# Fitting a nanobody to a cannabis protein, residue by residue

The target is a reverse transcriptase zinc-binding domain-containing protein from Cannabis sativa, possibly a single domain of it: MRKAVECTQSWIVFSLMKAAHKVDYARNIWNRMVLPKHRFIGWQIVNNQLLTRDNLSRFLSISSPLCPVCCRENESHQHLFVHCCFTRKLTCEITKWCGQFDWPDDLNRWFSKAANNMQERIINTVILATLYTVWTNRNSCIFELSCKTVCTLSKEIKSCVKFRCLMGCNGGKGKLDRYICNLVLSAGSRTAAVL

The starting binder is a nanobody (VHH): EVQLVESGGGLVQAGGFLRLSCELRGSTFSTAFMAWFRQAPGKEREFVAGMAGLILYAEFVKGRFTISRDNAKSTVYLQMSSLKPEDTAIYFCARLKDARYFSLDEDNYYWGRGTQVTVSS

Here is the predicted structure of the unmutated complex.
């Protein structure tokens, strides 16, 4: 028996999404700068498929319905990714870094929008990287008892996005290239201010 | 290098009790999500119970089984009571490989060899 580590069925679904087609209700995940694993989690969010505690309780008996990160409200996709106080602190740090955008308050509506320019594509990349990071950290809190701070997560998100922007940047794109380059070259170098 | 050593299976009469044990070797135990699955003849392997930062039970358990752990012994337990003939199966101990990608899919776990539980009427 092969020891197909971690990826067998999920990779098949992910490959089909990557290759098959774009759908209208998920246009914001179709973006070459977005890591495939971030896109897959985004797809699961739009389809309400992640195993948040509201979904787990439909087929398993669970010890608590509360969000494992904030412990204040029942966990759903909308709570974890939008309203959870930990997530809001994280998204606040990220939006300060990116400037001039608000975190989506309705993820389904946001997923259906189209990105019309490079700045919007980068913001979508930031949002999807953040959603992925929120999810994987939430899982580590519960199933590995290992939680990262807002500061640590924000640095990871910024580093990932800067790398993806560099991979997608073709150079010589005028003012938008300068804005993108400034964003990428900004280390979040307000490390002292972010503390 | 990761080893899961199950014990405690056997033959028991309906209504009876069994306690399954599983020792984890070669990996971190105290923070790990540890689980029990079972596989009846001709059926797919199914989740029974699991624990780490939360405790999960399959609906069919209905309070009859209790999962617990002893971090000093790196051992997870499944206390089974009110056993029914339909609980007859091979019971497998499992350790989640990567907590970031929690699922109930077989590919996400390290597996023990299993221990047979047979419940006679």
């Amino acid at each position: 028996m092969r020891k197909a580590v971690e990826c067998t069925q999920s990779w098949i679904v992910f490959s089909l999404m990557k290759a098959a087609h774009k759908v209208d209700y998920a246009r914001n995940i179709w973006n070459r700068m977005v890591l495939p694993k971030h896109r897959f989690i985004g797809w699961q969010i739009v389809n309400n498929q992640l195993l948040t505690r509201d979904n787990l309780s439909r087929f398993l008996s669970i010890s608590s319905p509360l969000c494992p990160v904030c412990c204040r409200e029942n966990e759903s996709h909308q709570h974890l990714f939008v309203h959870c106080c930990f997530t809001r602190k994280l998204t606040c740090e990220i939006t300060k870094w990116c400037g001039q955008f608000d975190w989506p308050d309705d993820l389904n509506r946001w997923f259906s929008k189209a990105a019309n320019n490079m700045q919007e594509r980068i913001i979508n990349t930031v949002i999807l990287a953040t959603l992925y990071t929120v999810w994987t950290n939430r899982n580590s809190c519960i199933f590995e008892l290992s939680c990262k701070t807002v500061c640590t997560l924000s640095k990871e998100i910024k580093s990932c996005v800067k790398f993806r922007c560099l991979m997608g940047c073709n150079g010589g794109k005028g003012k938008l290239d300068r804005y993108i380059c400034n964003l990428v070259l900004s280390a979040g170098s307000r490390t002292a201010a972010v503390l | 290098e990761v080893q899961l050593v199950e014990s405690g299976g056997g033959l028991v009469q309906a209504g009876g009790f069994l306690r399954l044990s599983c020792e984890l070797r070669g990996s971190t135990f105290s923070t790990a999500f540890m689980a029990w699955f079972r596989q009846a003849p001709g059926k797919e392997r199914e989740f029974v119970a699991g624990m780490a930062g939360l405790i999960l039970y399959a609906e069919f358990v209905k309070g009859r089984f209790t999962i617990s752990r002893d971090n000093a012994k790196s051992t997870v337990y499944l206390q089974m009571s009110s056993l029914k003939p339909e609980d007859t199966a091979i019971y497998f101990c499992a350790r989640l490989k990567d907590a970031r990608y929690f699922s109930l899919d077989e590919d996400n776990y390290y597996w023990g060899r299993g221990t047979q539980v047979t419940v006679s009427s």

The site combines two stretches of the target. One runs from L51 to S64, through a helix and into a loop. The other is mostly helical and runs from Y132 to L145. The nanobody meets them with its three binding loops, CDR1, CDR2 and CDR3. Numbering is sequential along each chain and follows no antibody scheme.

All structures and binding effects here are predicted by a model, not measured in experiments. Each mutant is made from the running best, initially the starting nanobody, and compared with it.

## CDR1 and CDR3 against the target's helices

What does F to I at position 33 do? The modelled interaction gets much weaker. In CDR1, F33 lies against target F143, and their backbones share a hydrogen bond. With isoleucine, the model finds no reliable way to seat the nanobody. A smaller, branched side chain probably cannot replace the broad contact of an aromatic ring.

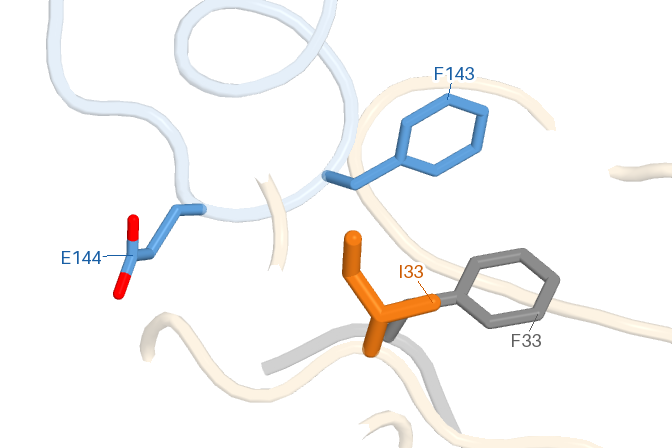
F to I at position 33, overlaid on the earlier pose, with the old side chain gray, the new one orange and target F143 and E144 blue. Each close-up shows one of several predicted models, with close polar atoms joined by dashes; the text counts only contacts that most of the models share.

What about A to G at position 99, in CDR3? The modelled interaction gets stronger, and this mutant becomes the running best. A99 rests against target F143 and E144, whereas G99 makes a backbone hydrogen bond to E144. Losing the methyl group may let the backbone settle into a better position. The gain comes even though binder D98 now sits near target E144, bringing like charges together.

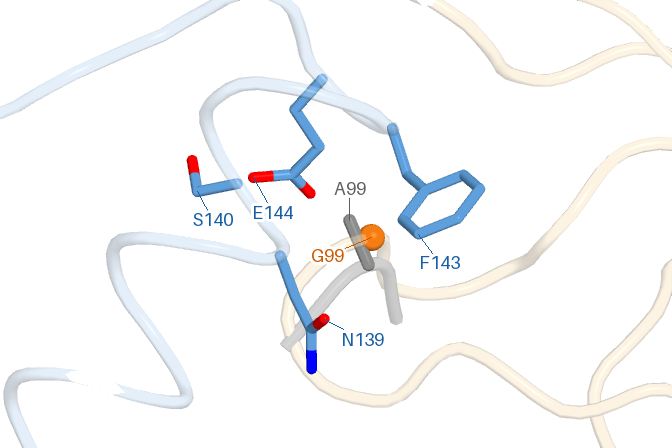
A to G at position 99, with target N139, S140, F143 and E144.

How does L to S at position 104 fare? It leaves the predicted interaction far weaker. L104, also in CDR3, only grazes target F59 and L60, yet the serine mutant has no dependable binding pose. Such light contacts do not explain so large a loss.

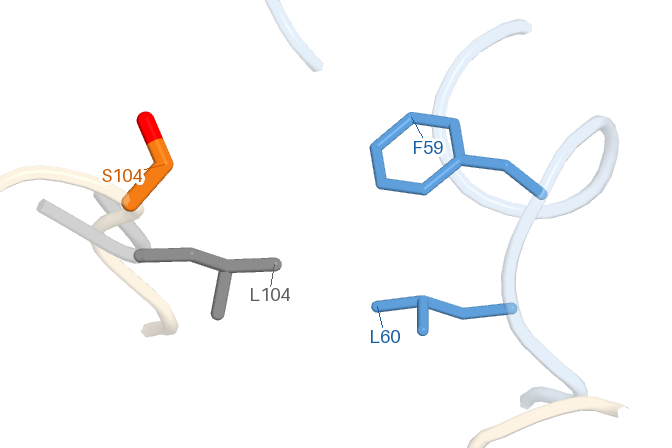
L to S at position 104, overlaid on the earlier pose beside target F59 and L60.

What happens with G to L at position 99? The modelled interaction weakens sharply. Where G99 offers its backbone to target E144, leucine adds a bulky side chain, and the complex becomes uncertain. There may be too little room for it beside the helix.

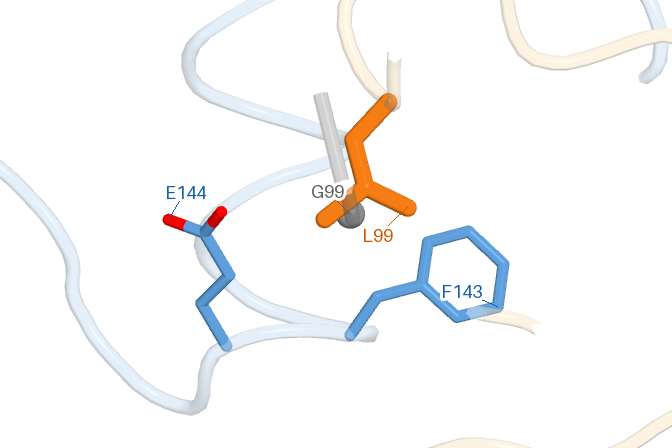
G to L at position 99, with target F143 and E144.

And G to S at position 99? This too makes the modelled interaction much weaker. No trustworthy pose remains to show the hydrogen bond to target E144. Since alanine, serine and leucine all trail glycine, the position seems to need either minimal bulk or a backbone shape that glycine adopts most easily.

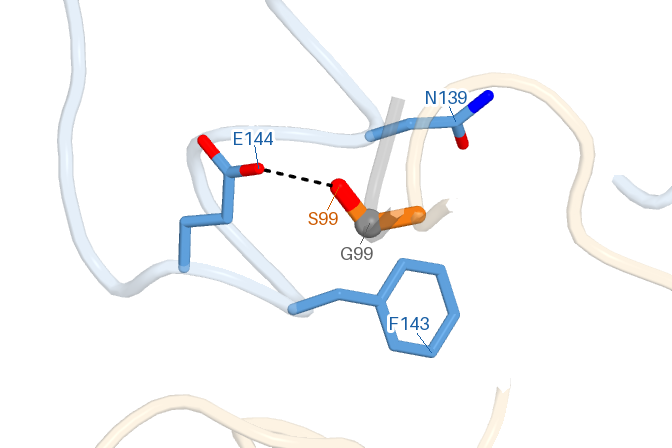
G to S at position 99, with target N139, F143 and E144.

What comes of L to R at position 104? The computed interaction is far weaker. Leucine's light touch on target F59 and L60 gives way to a complex the model cannot settle. Small, polar serine and long, charged arginine both lose here, which suggests that hydrophobic character matters, perhaps in supporting CDR3 itself.

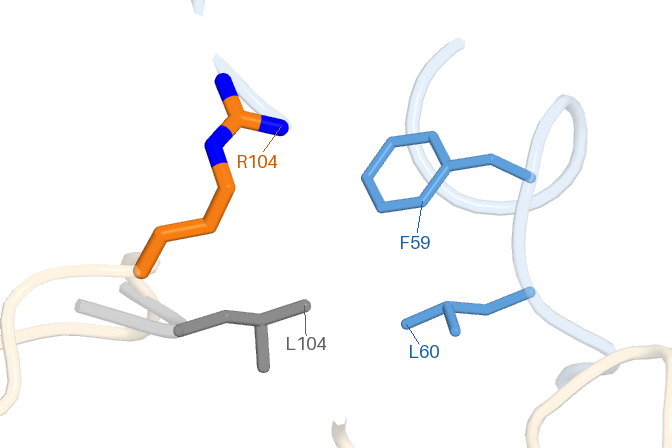
L to R at position 104, overlaid on the earlier pose near target F59 and L60.

How does the interface take R to D at position 100? The modelled interaction becomes much weaker. R100 lies along target T136 and hydrogen bonds through its backbone to target N139, while the aspartate mutant cannot be placed reliably. The mutation both shortens the side chain and reverses its charge, and either could be responsible.

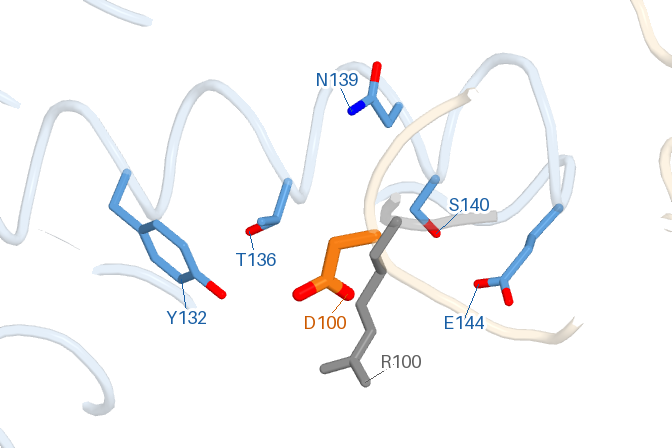
R to D at position 100, overlaid on the earlier pose with target Y132, T136, N139, S140 and E144.

What follows from L to W at position 96? A much weaker predicted interaction results. L96 sits against target F143, as do binder F33 and F102, and tryptophan yields no convincing arrangement. Its double ring probably overcrowds this hydrophobic cluster.

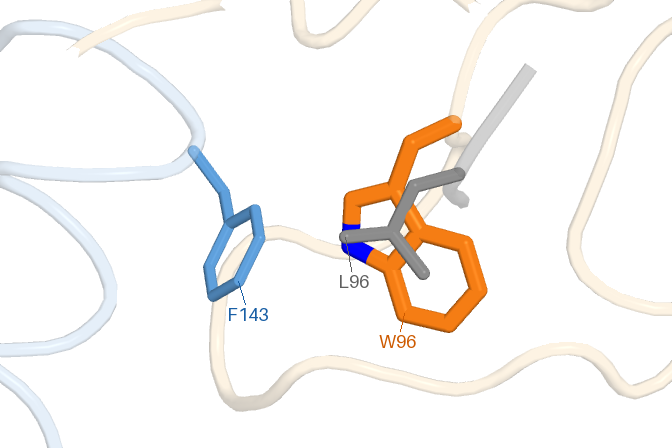
L to W at position 96, with target F143.

What is the effect of Y to L at position 101? The modelled interaction gets weaker. Y101 hydrogen bonds to target Y132 and leans on target T136, but leucine, shorter and lacking a hydroxyl, keeps no lasting contact. Elsewhere, binder L56 loses touch with target L56, which happens to share its number.

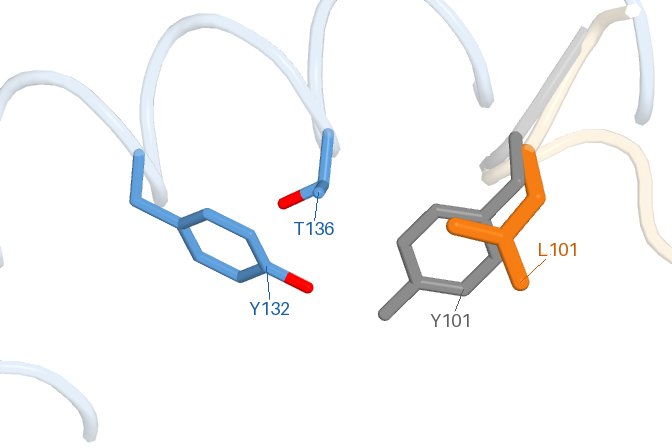
Y to L at position 101, with target Y132 and T136.

## CDR2 between the two target stretches

What does G to W at position 53 bring? The modelled interaction weakens greatly. G53 makes a backbone-to-backbone hydrogen bond with target I142, and with tryptophan the pose is no longer well defined. Such a close approach between chains probably leaves little space for a large ring.

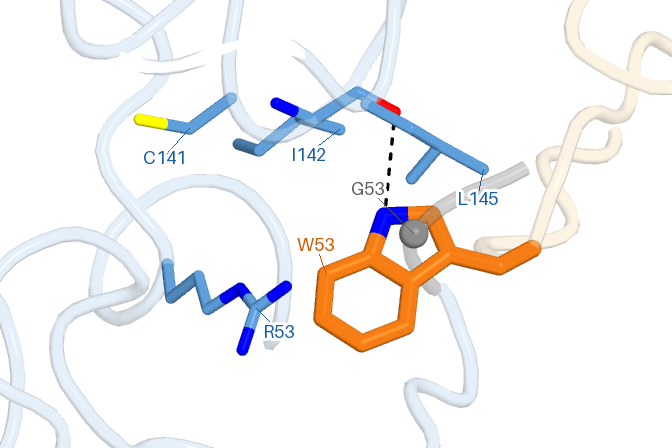
G to W at position 53, with target R53, C141, I142 and L145.

How about L to M at position 56? The modelled interaction grows stronger, so M56 joins G99 in the running best. The binder's leucine touches target L56, L60 and I62. Methionine keeps these contacts and also reaches target F143, while binder L54 gains a contact with target I62. The flexible, unbranched side chain seems well suited to bridging hydrophobic residues from both stretches.

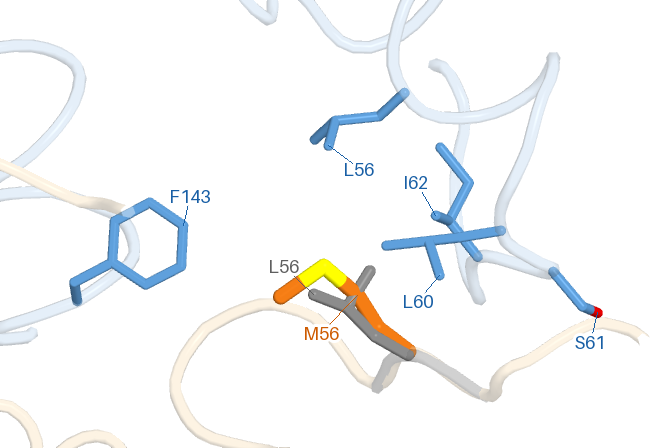
L to M at position 56, with target L56, L60, S61, I62 and F143.

## Across the three binding loops

Does A to S at position 32 make a difference? The predicted interaction stays about the same, and the running best keeps alanine. Both residues merely brush target F143 from CDR1, so the added hydroxyl appears to find nothing useful to do.

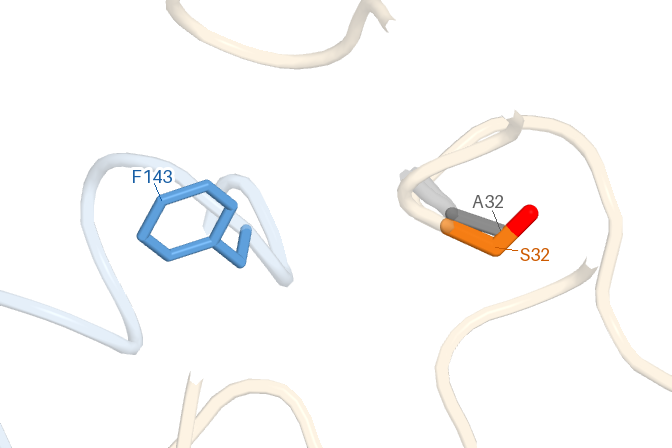
A to S at position 32, with target F143.

What happens with D to Q at position 107? The modelled interaction is essentially unchanged, and the mutation is not carried forward. Neither side chain holds a persistent contact with the target, which may be why removing this CDR3 charge matters so little.

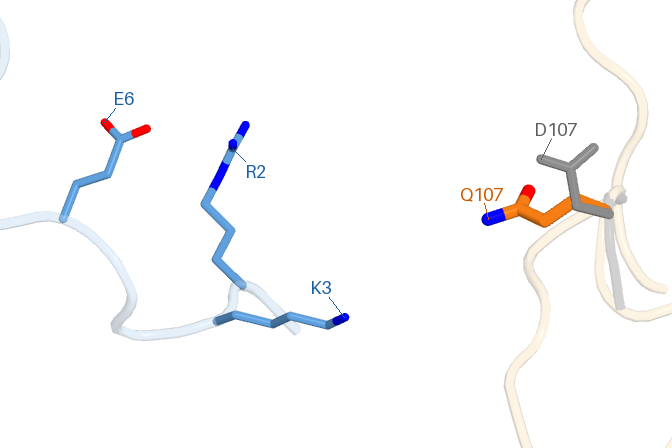
D to Q at position 107, with target R2, K3 and E6.

Where does Y to P at position 101 lead? It gives a weaker modelled interaction. Proline loses the hydrogen bond to target Y132 and makes no stable contact of its own. Neighbouring R100 also loses its backbone bond to target N139, and new contacts from binder F102 to target L56 and L60 do not compensate. Proline may reshape the loop, but the missing bond to Y132 is a likely cause that it shares with leucine.

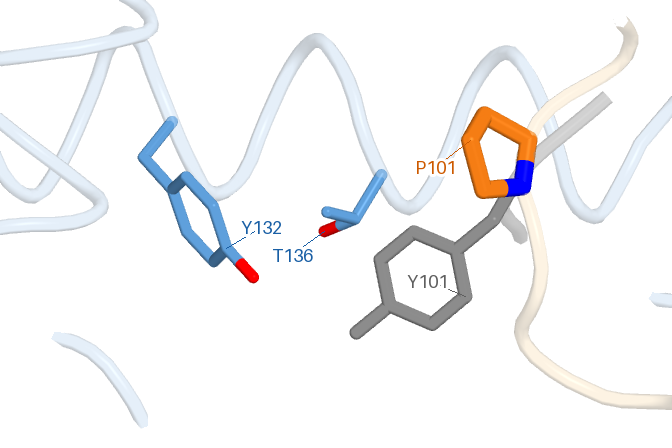
Y to P at position 101, with target Y132 and T136.

How does G to F at position 53 turn out? The computed interaction gets much weaker. Glycine's backbone pairing with target I142 gives way to an uncertain complex, as it does with tryptophan. Crowding would explain both results, although small side chains are untested here.

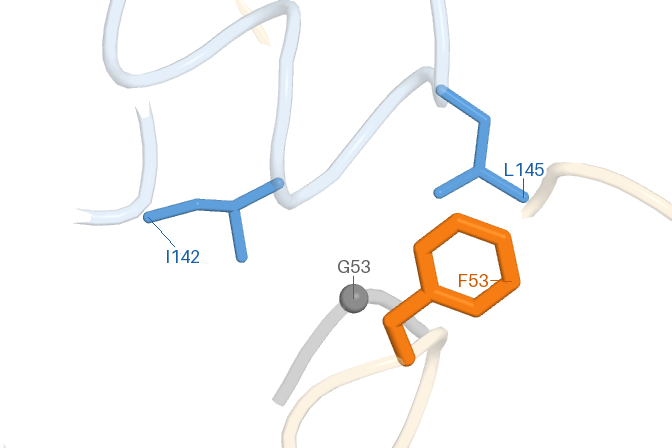
G to F at position 53, with target I142 and L145.

What does I to V at position 55 do? The modelled interaction holds roughly level, and isoleucine stays. Valine gives up packing against target S63 but preserves the backbone hydrogen bonds to it. This CDR2 position therefore seems to contribute mainly through its backbone.

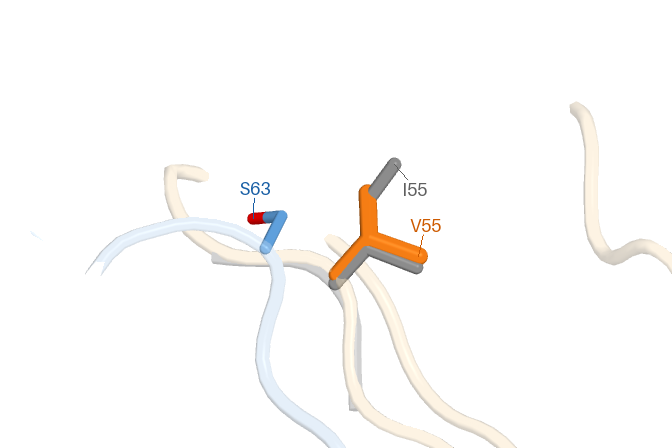
I to V at position 55, with target S63.

## The whole interface

The best design overall carries A to G at position 99 and L to M at position 56: EVQLVESGGGLVQAGGFLRLSCELRGSTFSTAFMAWFRQAPGKEREFVAGMAGLIMYAEFVKGRFTISRDNAKSTVYLQMSSLKPEDTAIYFCARLKDGRYFSLDEDNYYWGRGTQVTVSS

Its modelled interaction is much stronger than that of the starting nanobody, and its interface is predicted with confidence. Binder E106 also forms a salt bridge with target R2, while like charges sit close where binder D98 meets target E144 and binder D105 meets target E6. No mutant tests those three binder positions.

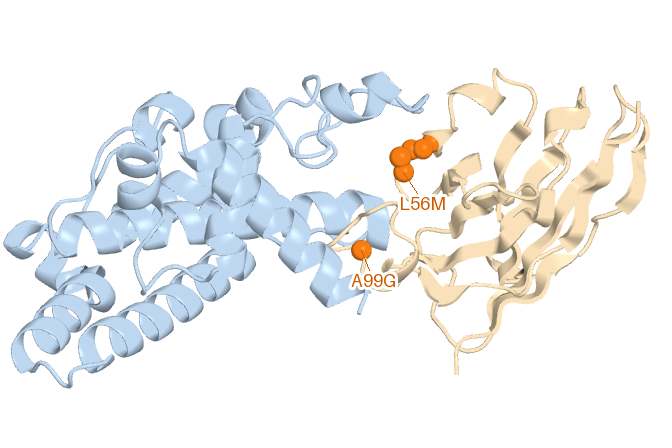
The final complex, with the target pale blue, the binder pale orange and the changes at positions 56 and 99 as orange spheres.

## What this target wants from a binder

The predictions favor a closely fitted hydrophobic cluster around target F143. On the binder, that means an aromatic ring at 33, leucine rather than tryptophan at 96, and a flexible methionine at 56 that also spans target L56, L60 and I62. F102 belongs to this cluster too, though it is never varied.

They also favor close backbone contact, with glycine at binder positions 53 and 99 hydrogen bonding to target I142 and E144 respectively. Further along CDR3, they prefer the long arginine at 100, a tyrosine at 101 that can bond to target Y132, and a hydrophobic leucine at 104. Binder positions 32, 55 and 107 each tolerate the one modest change tried.

The changes to avoid, according to the model, are large rings at 53 or 96, any added side chain at 99, loss of the ring at 33 or 101, aspartate at 100, and polar or charged residues at 104.